# Mutating an antibody Fv against a bacterial transposase

The surface this Fv covered on its target, a bacterial transposase (possibly just one domain of it), ran along a strand, through a short helix and into the surrounding loops. It mixed exposed leucine, valine and aromatic side chains with several acidic ones.

Target sequence: MPLSFDNLRKGKKYSMRNYDEVFDFQVMEIPEEGVFKVKDLNTLEVYLLNDLLQYGKGKDFDLNEL

Starting Fv: VH: EVQLVESGGGLVQPGGSLRLSCAASGFTDDKYYIHWVRQAPGKGLEWVASIVTFTGVTYYADSVKGRFTISADTSKNTAYLQMNSLRAEDTAVYYCARQPFYPYYGPGGGMDYWGQGTLVTVSS VL: DIQMTQSPSSLSASVGDRVTITCRASQSYGIYVAWYQQKPGKAPKLLIYSNDKLQSGVPSRFSGSRSGTDFTLTISSLQPEDFATYYCQQRHYRTITFGQGTKVEIK

Computed backbone of the complex, before any changes:
């Protein structure tokens, strides 16, 4: 079962799959409850995790701790 | 009333630098995106960069990545666009625009407030 | 990388006409589109967000819809103040893309 966003913790690393794309990231900050500033482990770019889901979760959605 | 005012445009030689400012006033909340959107003379709209104000997270168009830096000073309600290594194709009117923060206001929000624009001319 | 193709590039219409402008995205999932009106020398003005939600202060003759990858702005009865250029805008992850624009002119 995918983790919910409530389970994410600062400093921990996770993998998210959606629409055949995989994002491996580390949570760097939680500026507000439910808002996650992350660093991508592959590209080293920083983004809001929340911005990756603005168009919804696909049938293949998954979220696990690494 | 929300108001955005751009400043800092002007004439600059290729390879030069300019810093644009976007001063915001009238906000009832402090959580939003600020976008820079440019329009070359006679052309359409082109997104340049974004900042999520209270988080400091930034996004850039490929055409400006590495040359432009967006930032914000929340104590002054002002966003900035530092433009380095300017090229002729950067000539445009630059608008700043606000978008409500997606996680609070739902997906698919639009840019609901725009400044008047500031002209940047890059001429050799 | 999502491509947005806006059509038509221009159109001529009379006051009272029904006008339809379309943006087609290269992908069908997870896309929200906003629509803007721009008059010469002015900043764009938001009309529609989230595909079909009318921005505050925008007349109800404006509406938006989606069918698959086709996103449509409709003006049900064109008014003199509606002669302008219209842009669609979408976001894919961290990238924002505008359509090329549609100029609506007086016939």
């Amino acid at each position: 079962m995918p983790l919910s966003f409530d389970n994410l913790r600062k400093g921990k690393k996770y993998s998210m799959r959606n629409y055949d794309e995989v994002f491996d990231f580390q949570v760097m900050e939680i500026p507000e409850e439910g808002v996650f500033k992350v660093k991508d482990l592959n590209t080293l770019e920083v983004y809001l995790l929340n911005d990756l889901l603005q168009y919804g979760k696909g049938k293949d959605f998954d979220l696990n701790e690494l | 009333e929300v108001q955005l005012v751009e400043s800092g445009g002007g004439l600059v030689q290729p390879g030069g630098s300019l810093r644009l400012s976007c001063a915001a006033s009238g906000f009832t909340d402090d959580k939003y995106y600020i976008h820079w959107v440019r329009q070359a003379p006679g052309k359409g709209l082109e997104w340049v960069a974004s900042i999520v104000t209270f988080t400091g997270v930034t996004y850039y168009a490929d055409s400006v990545k590495g040359r432009f830096t967006i930032s914000a000073d929340t104590s002054k309600n002002t966003a900035y666009l530092q433009m380095n290594s300017l090229r002729a194709e950067d000539t445009a009117v630059y608008y700043c625009a606000r978008q409500p923060f997606y996680p609070y206001y739902g997906p698919g929000g639009g840019m609901d407030y725009w400044g008047q624009g500031t002209l940047v001319t890059v001429s050799s | 990388d999502i491509q947005m193709t806006q059509s038509p590039s221009s159109l001529s219409a009379s006051v009272g006409d029904r006008v339809t402008i379309t943006c087609r995205a290269s992908q069908s999932y997870g896309i929200y589109v906003a629509w803007y009106q721009q008059k010469p020398g002015k900043a764009p003005k938001l009309l529609i967000y989230s595909n079909d939600k009318l921005q505050s202060g925008v007349p109800s003759r404006f509406s938006g819809s989606r069918s698959g990858t086709d996103f449509t702005l409709t003006i049900s009865s064109l008014q003199p103040e509606d002669f302008a250029t219209y842009y669609c805008q979408q976001r894919h992850y961290r990238t924002i893309t505008f359509g090329q624009g549609t100029k609506v002119e007086i016939k």

Every structure and binding outcome here came from computation, with no experimental data behind it. Residues are numbered sequentially along each chain, without an antibody numbering scheme. Each mutant was built on, and compared with, the best design so far, which I call the template.

## Heavy-chain F54I

Heavy-chain F54, in CDR-H2, rested against E32 in a target loop. Once it became isoleucine, the Fv was predicted to grip far more loosely than the template. No reliable pose emerged, so I can only infer that a flat ring suited this loop better than a branched side chain.

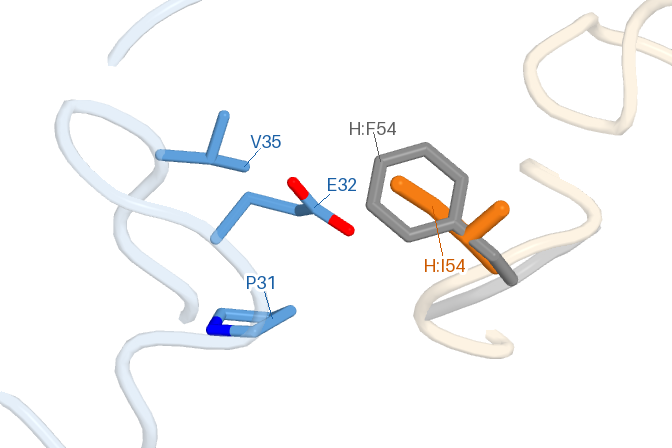
Heavy-chain F54I overlaid on the template's pose, with the old side chain gray, the new one orange and target P31, E32 and V35 blue. The close-ups each come from a single predicted structure, whose polar contacts are dashed; the description keeps to bonds found in a majority of the models.

## Heavy-chain V52D

Heavy-chain V52, also in CDR-H2, sat against target L48. The model suggested that aspartate here lowered affinity. It hardly reached L48, and heavy-chain T55 lost target P31, although heavy-chain P103 picked up target V35. Trading a hydrophobic contact for a negative charge near target D51 was the likely cost.

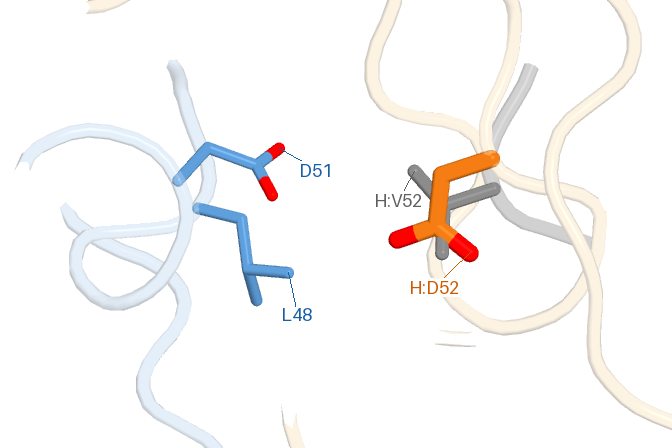
Heavy-chain V52D beside target L48 and D51.

## Heavy-chain Y33T

In CDR-H1, heavy-chain Y33 lay against D51 of the target's short helix and hydrogen-bonded to it. The predicted effect of threonine was a large drop in target engagement. The complex could not be modelled with confidence. Threonine has a hydroxyl too, but was probably too short to deliver it to D51.

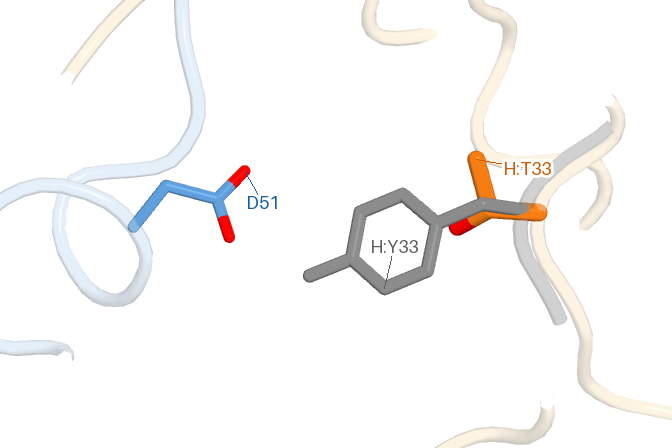
Heavy-chain Y33T overlaid on the template's pose near target D51.

## Light-chain G30P

Light-chain G30, in CDR-L1, only grazed target Y55. With proline there, the Fv was expected to hold the target more tightly, and this mutant became the template.

Proline also just grazed Y55. Elsewhere, light-chain Y93 gained a backbone hydrogen bond with target Q54, while heavy-chain F54 lost target E32 and light-chain Y29 lost target Y19. That exchange did not clearly explain the gain, but proline restricts the backbone and may have steadied the loop.

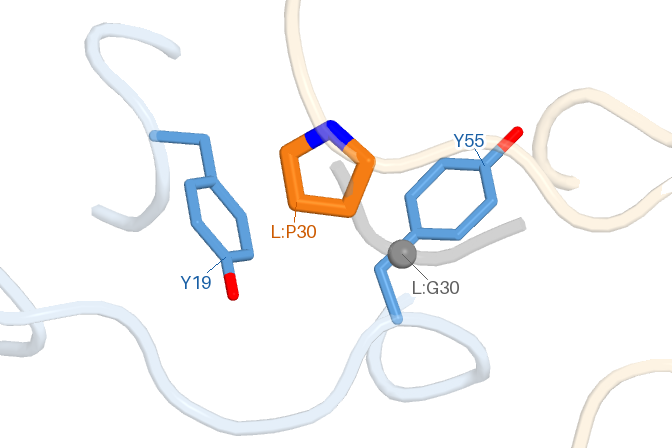
Light-chain G30P with target Y19 and Y55.

## Heavy-chain Y59I

Heavy-chain Y59, in CDR-H2, leaned on target Y47 and D51 and hydrogen-bonded to both D51 and the L48 backbone. According to the model, isoleucine left affinity far lower than before. There was no trustworthy pose to inspect, but the loss of both ring and hydroxyl was a plausible cause.

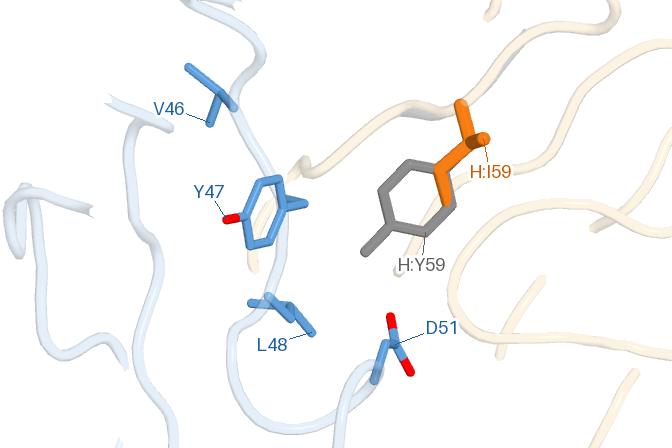
Heavy-chain Y59I overlaid on the template's pose near target V46, Y47, L48 and D51.

## Heavy-chain T58Y

Next door, heavy-chain T58 just brushed target V46. With tyrosine, computed engagement was comparable to the template's, so the mutation was not kept. The ring found no lasting contact, which suggested that this side chain pointed away from the interface.

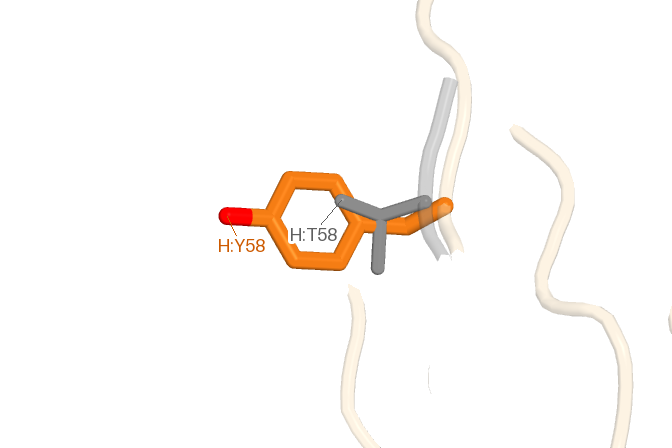
Heavy-chain T58Y, with no target residue close enough to draw.

## Heavy-chain P107T

Heavy-chain P107, in CDR-H3, pressed against target Q54. After the change to threonine, the predicted grip was about as tight as before, and the template stayed.

Threonine scarcely met Q54. Heavy-chain F54 regained target E32 and heavy-chain F101 reached target N50, but heavy-chain Y102 lost its packing against target N50 and Q54, and heavy-chain Y104 its hydrogen bond to target E32. The gains and losses apparently cancelled.

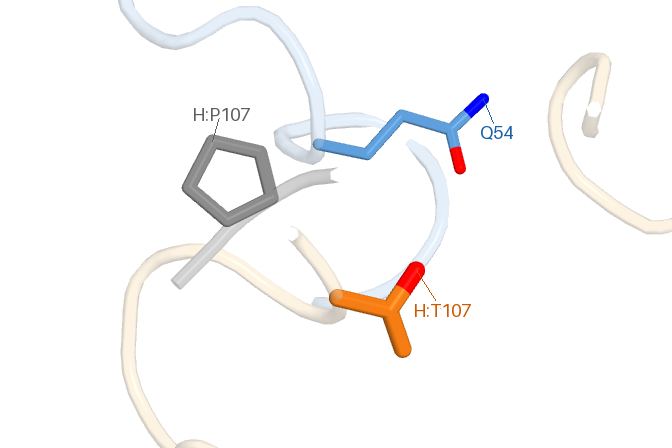
Heavy-chain P107T next to target Q54.

## Heavy-chain Y33R

This mutation put arginine in place of the CDR-H1 tyrosine that packed against and hydrogen-bonded to target D51. The model put affinity far below the template's and offered no dependable pose. Arginine can pair with aspartate, but taken with the threonine result, this suggested that the site needed tyrosine's particular shape and reach.

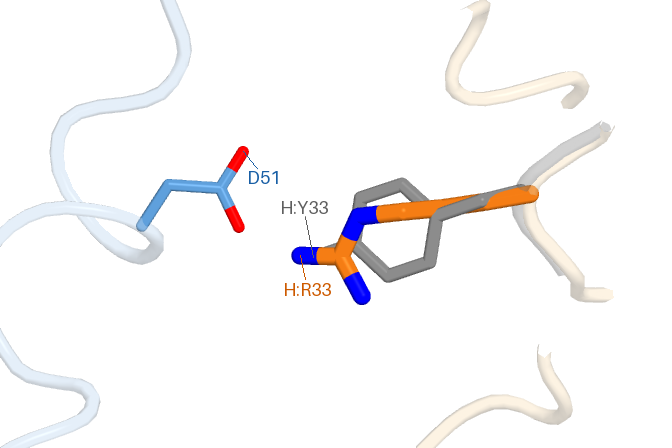
Heavy-chain Y33R overlaid on the template's pose near target D51.

## Heavy-chain Y59E

Here glutamate replaced the CDR-H2 tyrosine that bridged target Y47, L48 and D51. Predicted engagement fell sharply, and the pose was uncertain. Like isoleucine, glutamate lacks the ring and the donor hydroxyl, probably the shared problem. Repulsion from D51 may have added to it.

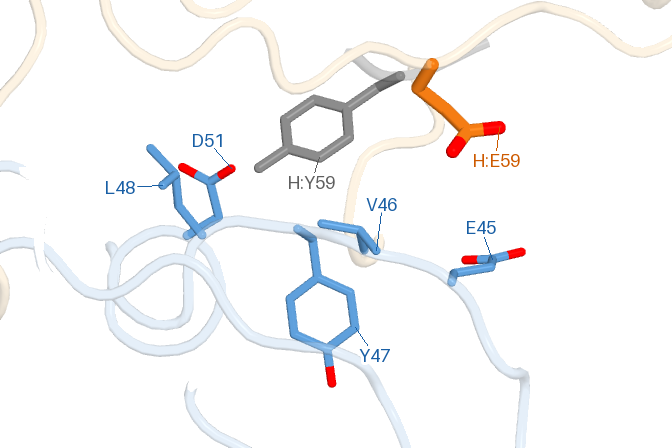
Heavy-chain Y59E with target E45, Y47, L48 and D51.

## Heavy-chain Y102N

Heavy-chain Y102, in CDR-H3, lay across target N50, L53 and Q54 and hydrogen-bonded to the L53 backbone. Once it became asparagine, the Fv was predicted to hold on about as well as the template, which was retained.

Asparagine made no stable contact, and heavy-chain Y104 lost its hydrogen bond to target E32. However, heavy-chain P103 gained a backbone hydrogen bond with target N50, and heavy-chain F54 returned to E32. These new contacts may have compensated for the missing ring.

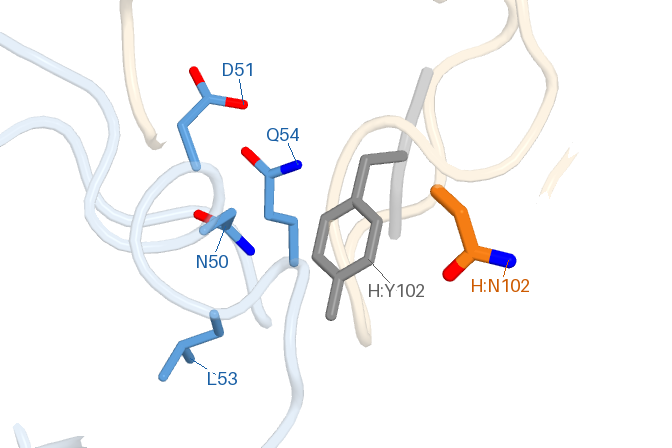
Heavy-chain Y102N with target N50, D51, L53 and Q54.

## Heavy-chain P107G

The CDR-H3 proline against target Q54 was changed to glycine. The model suggested higher affinity than before, and the mutation joined light-chain G30P in the template.

Glycine only skimmed target D51 and Q54, but heavy-chain F54, F101 and P103 gained packing against target E32, N50 and G34, respectively. Heavy-chain K31 and T55 lost packing against target E32 and P31, and heavy-chain K65 lost a salt bridge to target E45. Since threonine had brought no gain, glycine's small size or backbone freedom may have let the loop settle better.

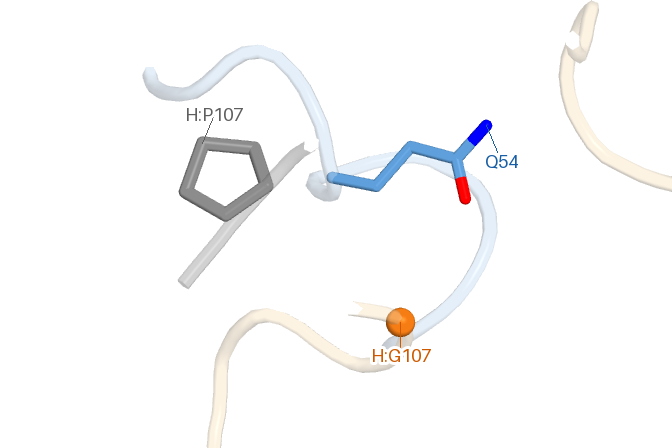
Heavy-chain P107G near target Q54, with the earlier Fv overlaid on the new pose.

## Heavy-chain F101H

Heavy-chain F101, in CDR-H3, contacted target V35, L48 and N50. Histidine had little effect on predicted engagement and was not adopted. It kept L48 and N50 but lost V35. Heavy-chain K31 regained packing against target E32, while heavy-chain Y104 lost a hydrogen bond to target E33. A smaller, more polar ring seemed able to do most of the job.

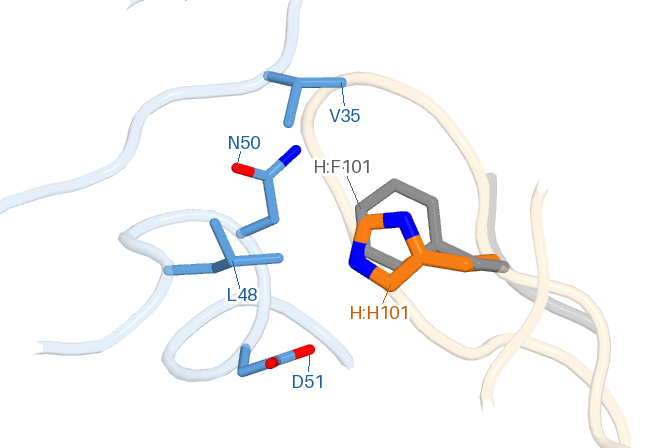
Heavy-chain F101H among target V35, L48, N50 and D51.

## Light-chain Y32I

Light-chain Y32, in CDR-L1, rested on target Y55. With isoleucine in its place, the Fv was predicted to grip more tightly, and the mutation was carried forward. Isoleucine touched both Q54 and Y55 of the target, so its compact, branched shape probably fitted that loop more closely.

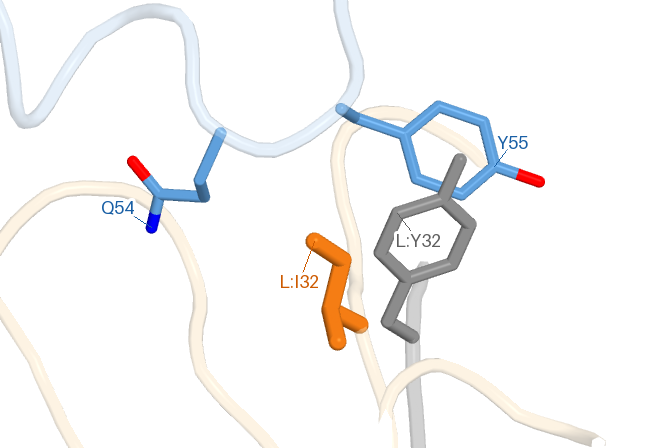
Light-chain Y32I beside target Q54 and Y55.

## Light-chain Y93R

In CDR-L3, light-chain Y93 hydrogen-bonded to target E21 and lay against E21, F23 and L52. The model indicated that arginine left affinity about where it was, so tyrosine stayed. Arginine formed a salt bridge with E21 and still touched F23 and L52. Its long stem and charged tip apparently stood in for the ring and hydroxyl.

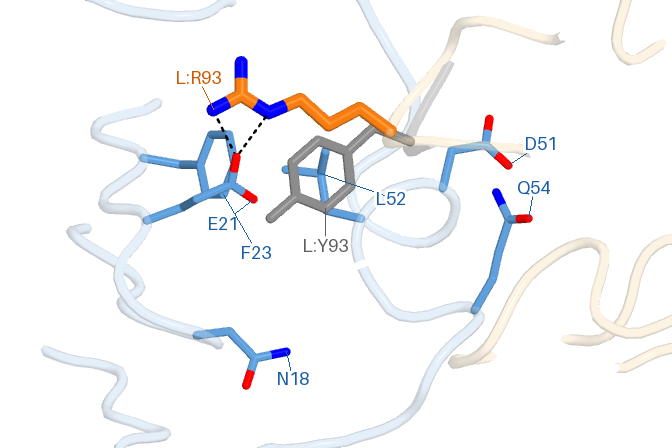
Light-chain Y93R with target E21, F23 and L52.

## Light-chain Y93N

The same tyrosine over target E21, F23 and L52 was next shortened to asparagine. Computed engagement was again comparable, and the template was unchanged.

Asparagine lost F23 but kept the E21 hydrogen bond and the L52 contact, and made a backbone hydrogen bond with target Q54. Light-chain H92 also gained a hydrogen bond to E21. A polar partner for E21 plus some contact with L52 seemed sufficient here.

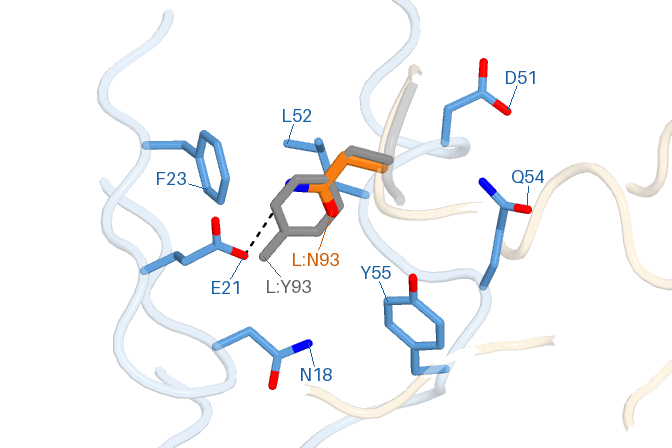
Light-chain Y93N with target E21, F23, L52 and Q54.

## Heavy-chain F54R

In this template, heavy-chain F54 covered target E32 and V35. Once it became arginine, the Fv was expected to grip more loosely. Despite the nearby glutamate, arginine made no persistent target contact. As with isoleucine, losing the flat ring was the likely reason.

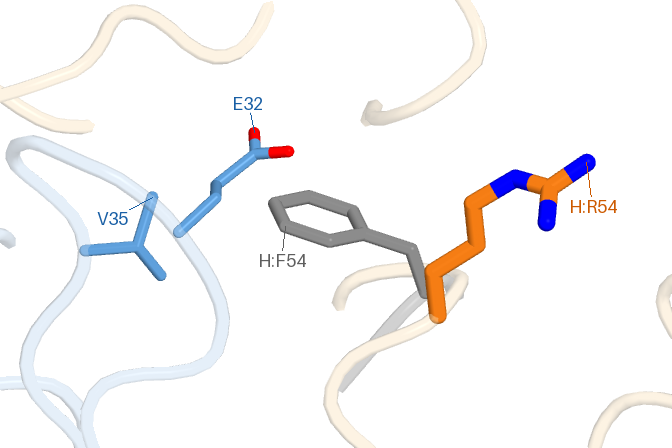
Heavy-chain F54R near target E32 and V35.

## Heavy-chain Y105W

Heavy-chain Y105, in CDR-H3, touched target L53. Tryptophan left modelled affinity essentially unchanged and was not kept. The larger ring held L53 and reached target K57, and heavy-chain P103 gained target V35. These extra contacts may have been too peripheral to matter.

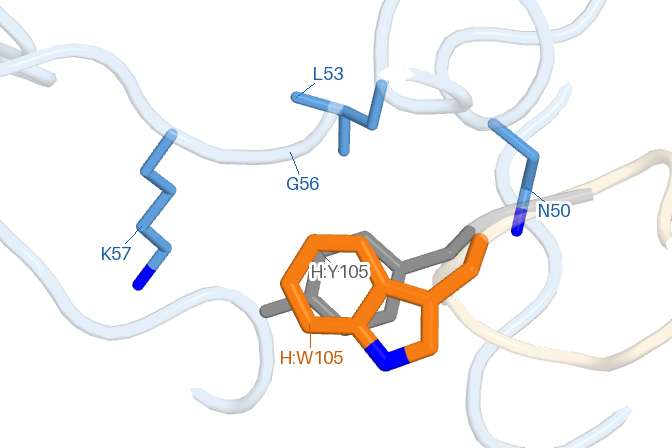
Heavy-chain Y105W with target N50, L53, G56 and K57.

## The final design and what this target wants

The best design was light-chain G30P + heavy-chain P107G + light-chain Y32I. It was predicted to bind far better than the starting Fv, with a confidently modelled interface.

Final Fv: VH: EVQLVESGGGLVQPGGSLRLSCAASGFTDDKYYIHWVRQAPGKGLEWVASIVTFTGVTYYADSVKGRFTISADTSKNTAYLQMNSLRAEDTAVYYCARQPFYPYYGGGGGMDYWGQGTLVTVSS VL: DIQMTQSPSSLSASVGDRVTITCRASQSYPIIVAWYQQKPGKAPKLLIYSNDKLQSGVPSRFSGSRSGTDFTLTISSLQPEDFATYYCQQRHYRTITFGQGTKVEIK

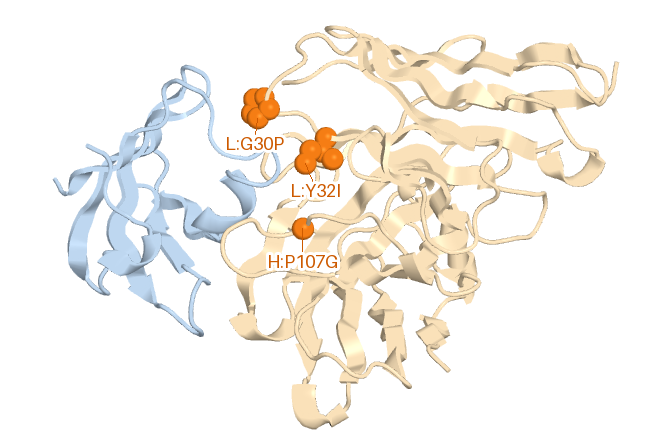
The final complex, with the target pale blue, the Fv pale orange and the side chains that differ from the start as orange spheres.

Above all, the predictions favored tyrosines at heavy-chain 33 and 59, both packed against and hydrogen-bonded to target D51. They also favored phenylalanine at heavy-chain 54, over target E32 and V35, and hydrophobic valine at heavy-chain 52, against target L48.

Around this core, heavy-chain K31 and light-chain R91 and R94 formed salt bridges with target E32, D51 and E45, respectively, while heavy-chain Y104 nestled among target F5, D6, G34 and F36. Those Fv positions were never mutated, so their importance remained untested.

The predicted gains came near target Q54 and Y55: a rigid proline at light-chain 30, a compact isoleucine at light-chain 32 and a flexible glycine at heavy-chain 107. Light-chain 93 accepted different hydrogen-bond donors for target E21, and heavy-chain 58, 101, 102 and 105 each tolerated the one substitution tried.

The predictions argued against replacing the core aromatics or putting acidic side chains near target D51. They also gave no reward for adding bulk at heavy-chain 58 or 105, or for trading a ring for arginine beside a target acid.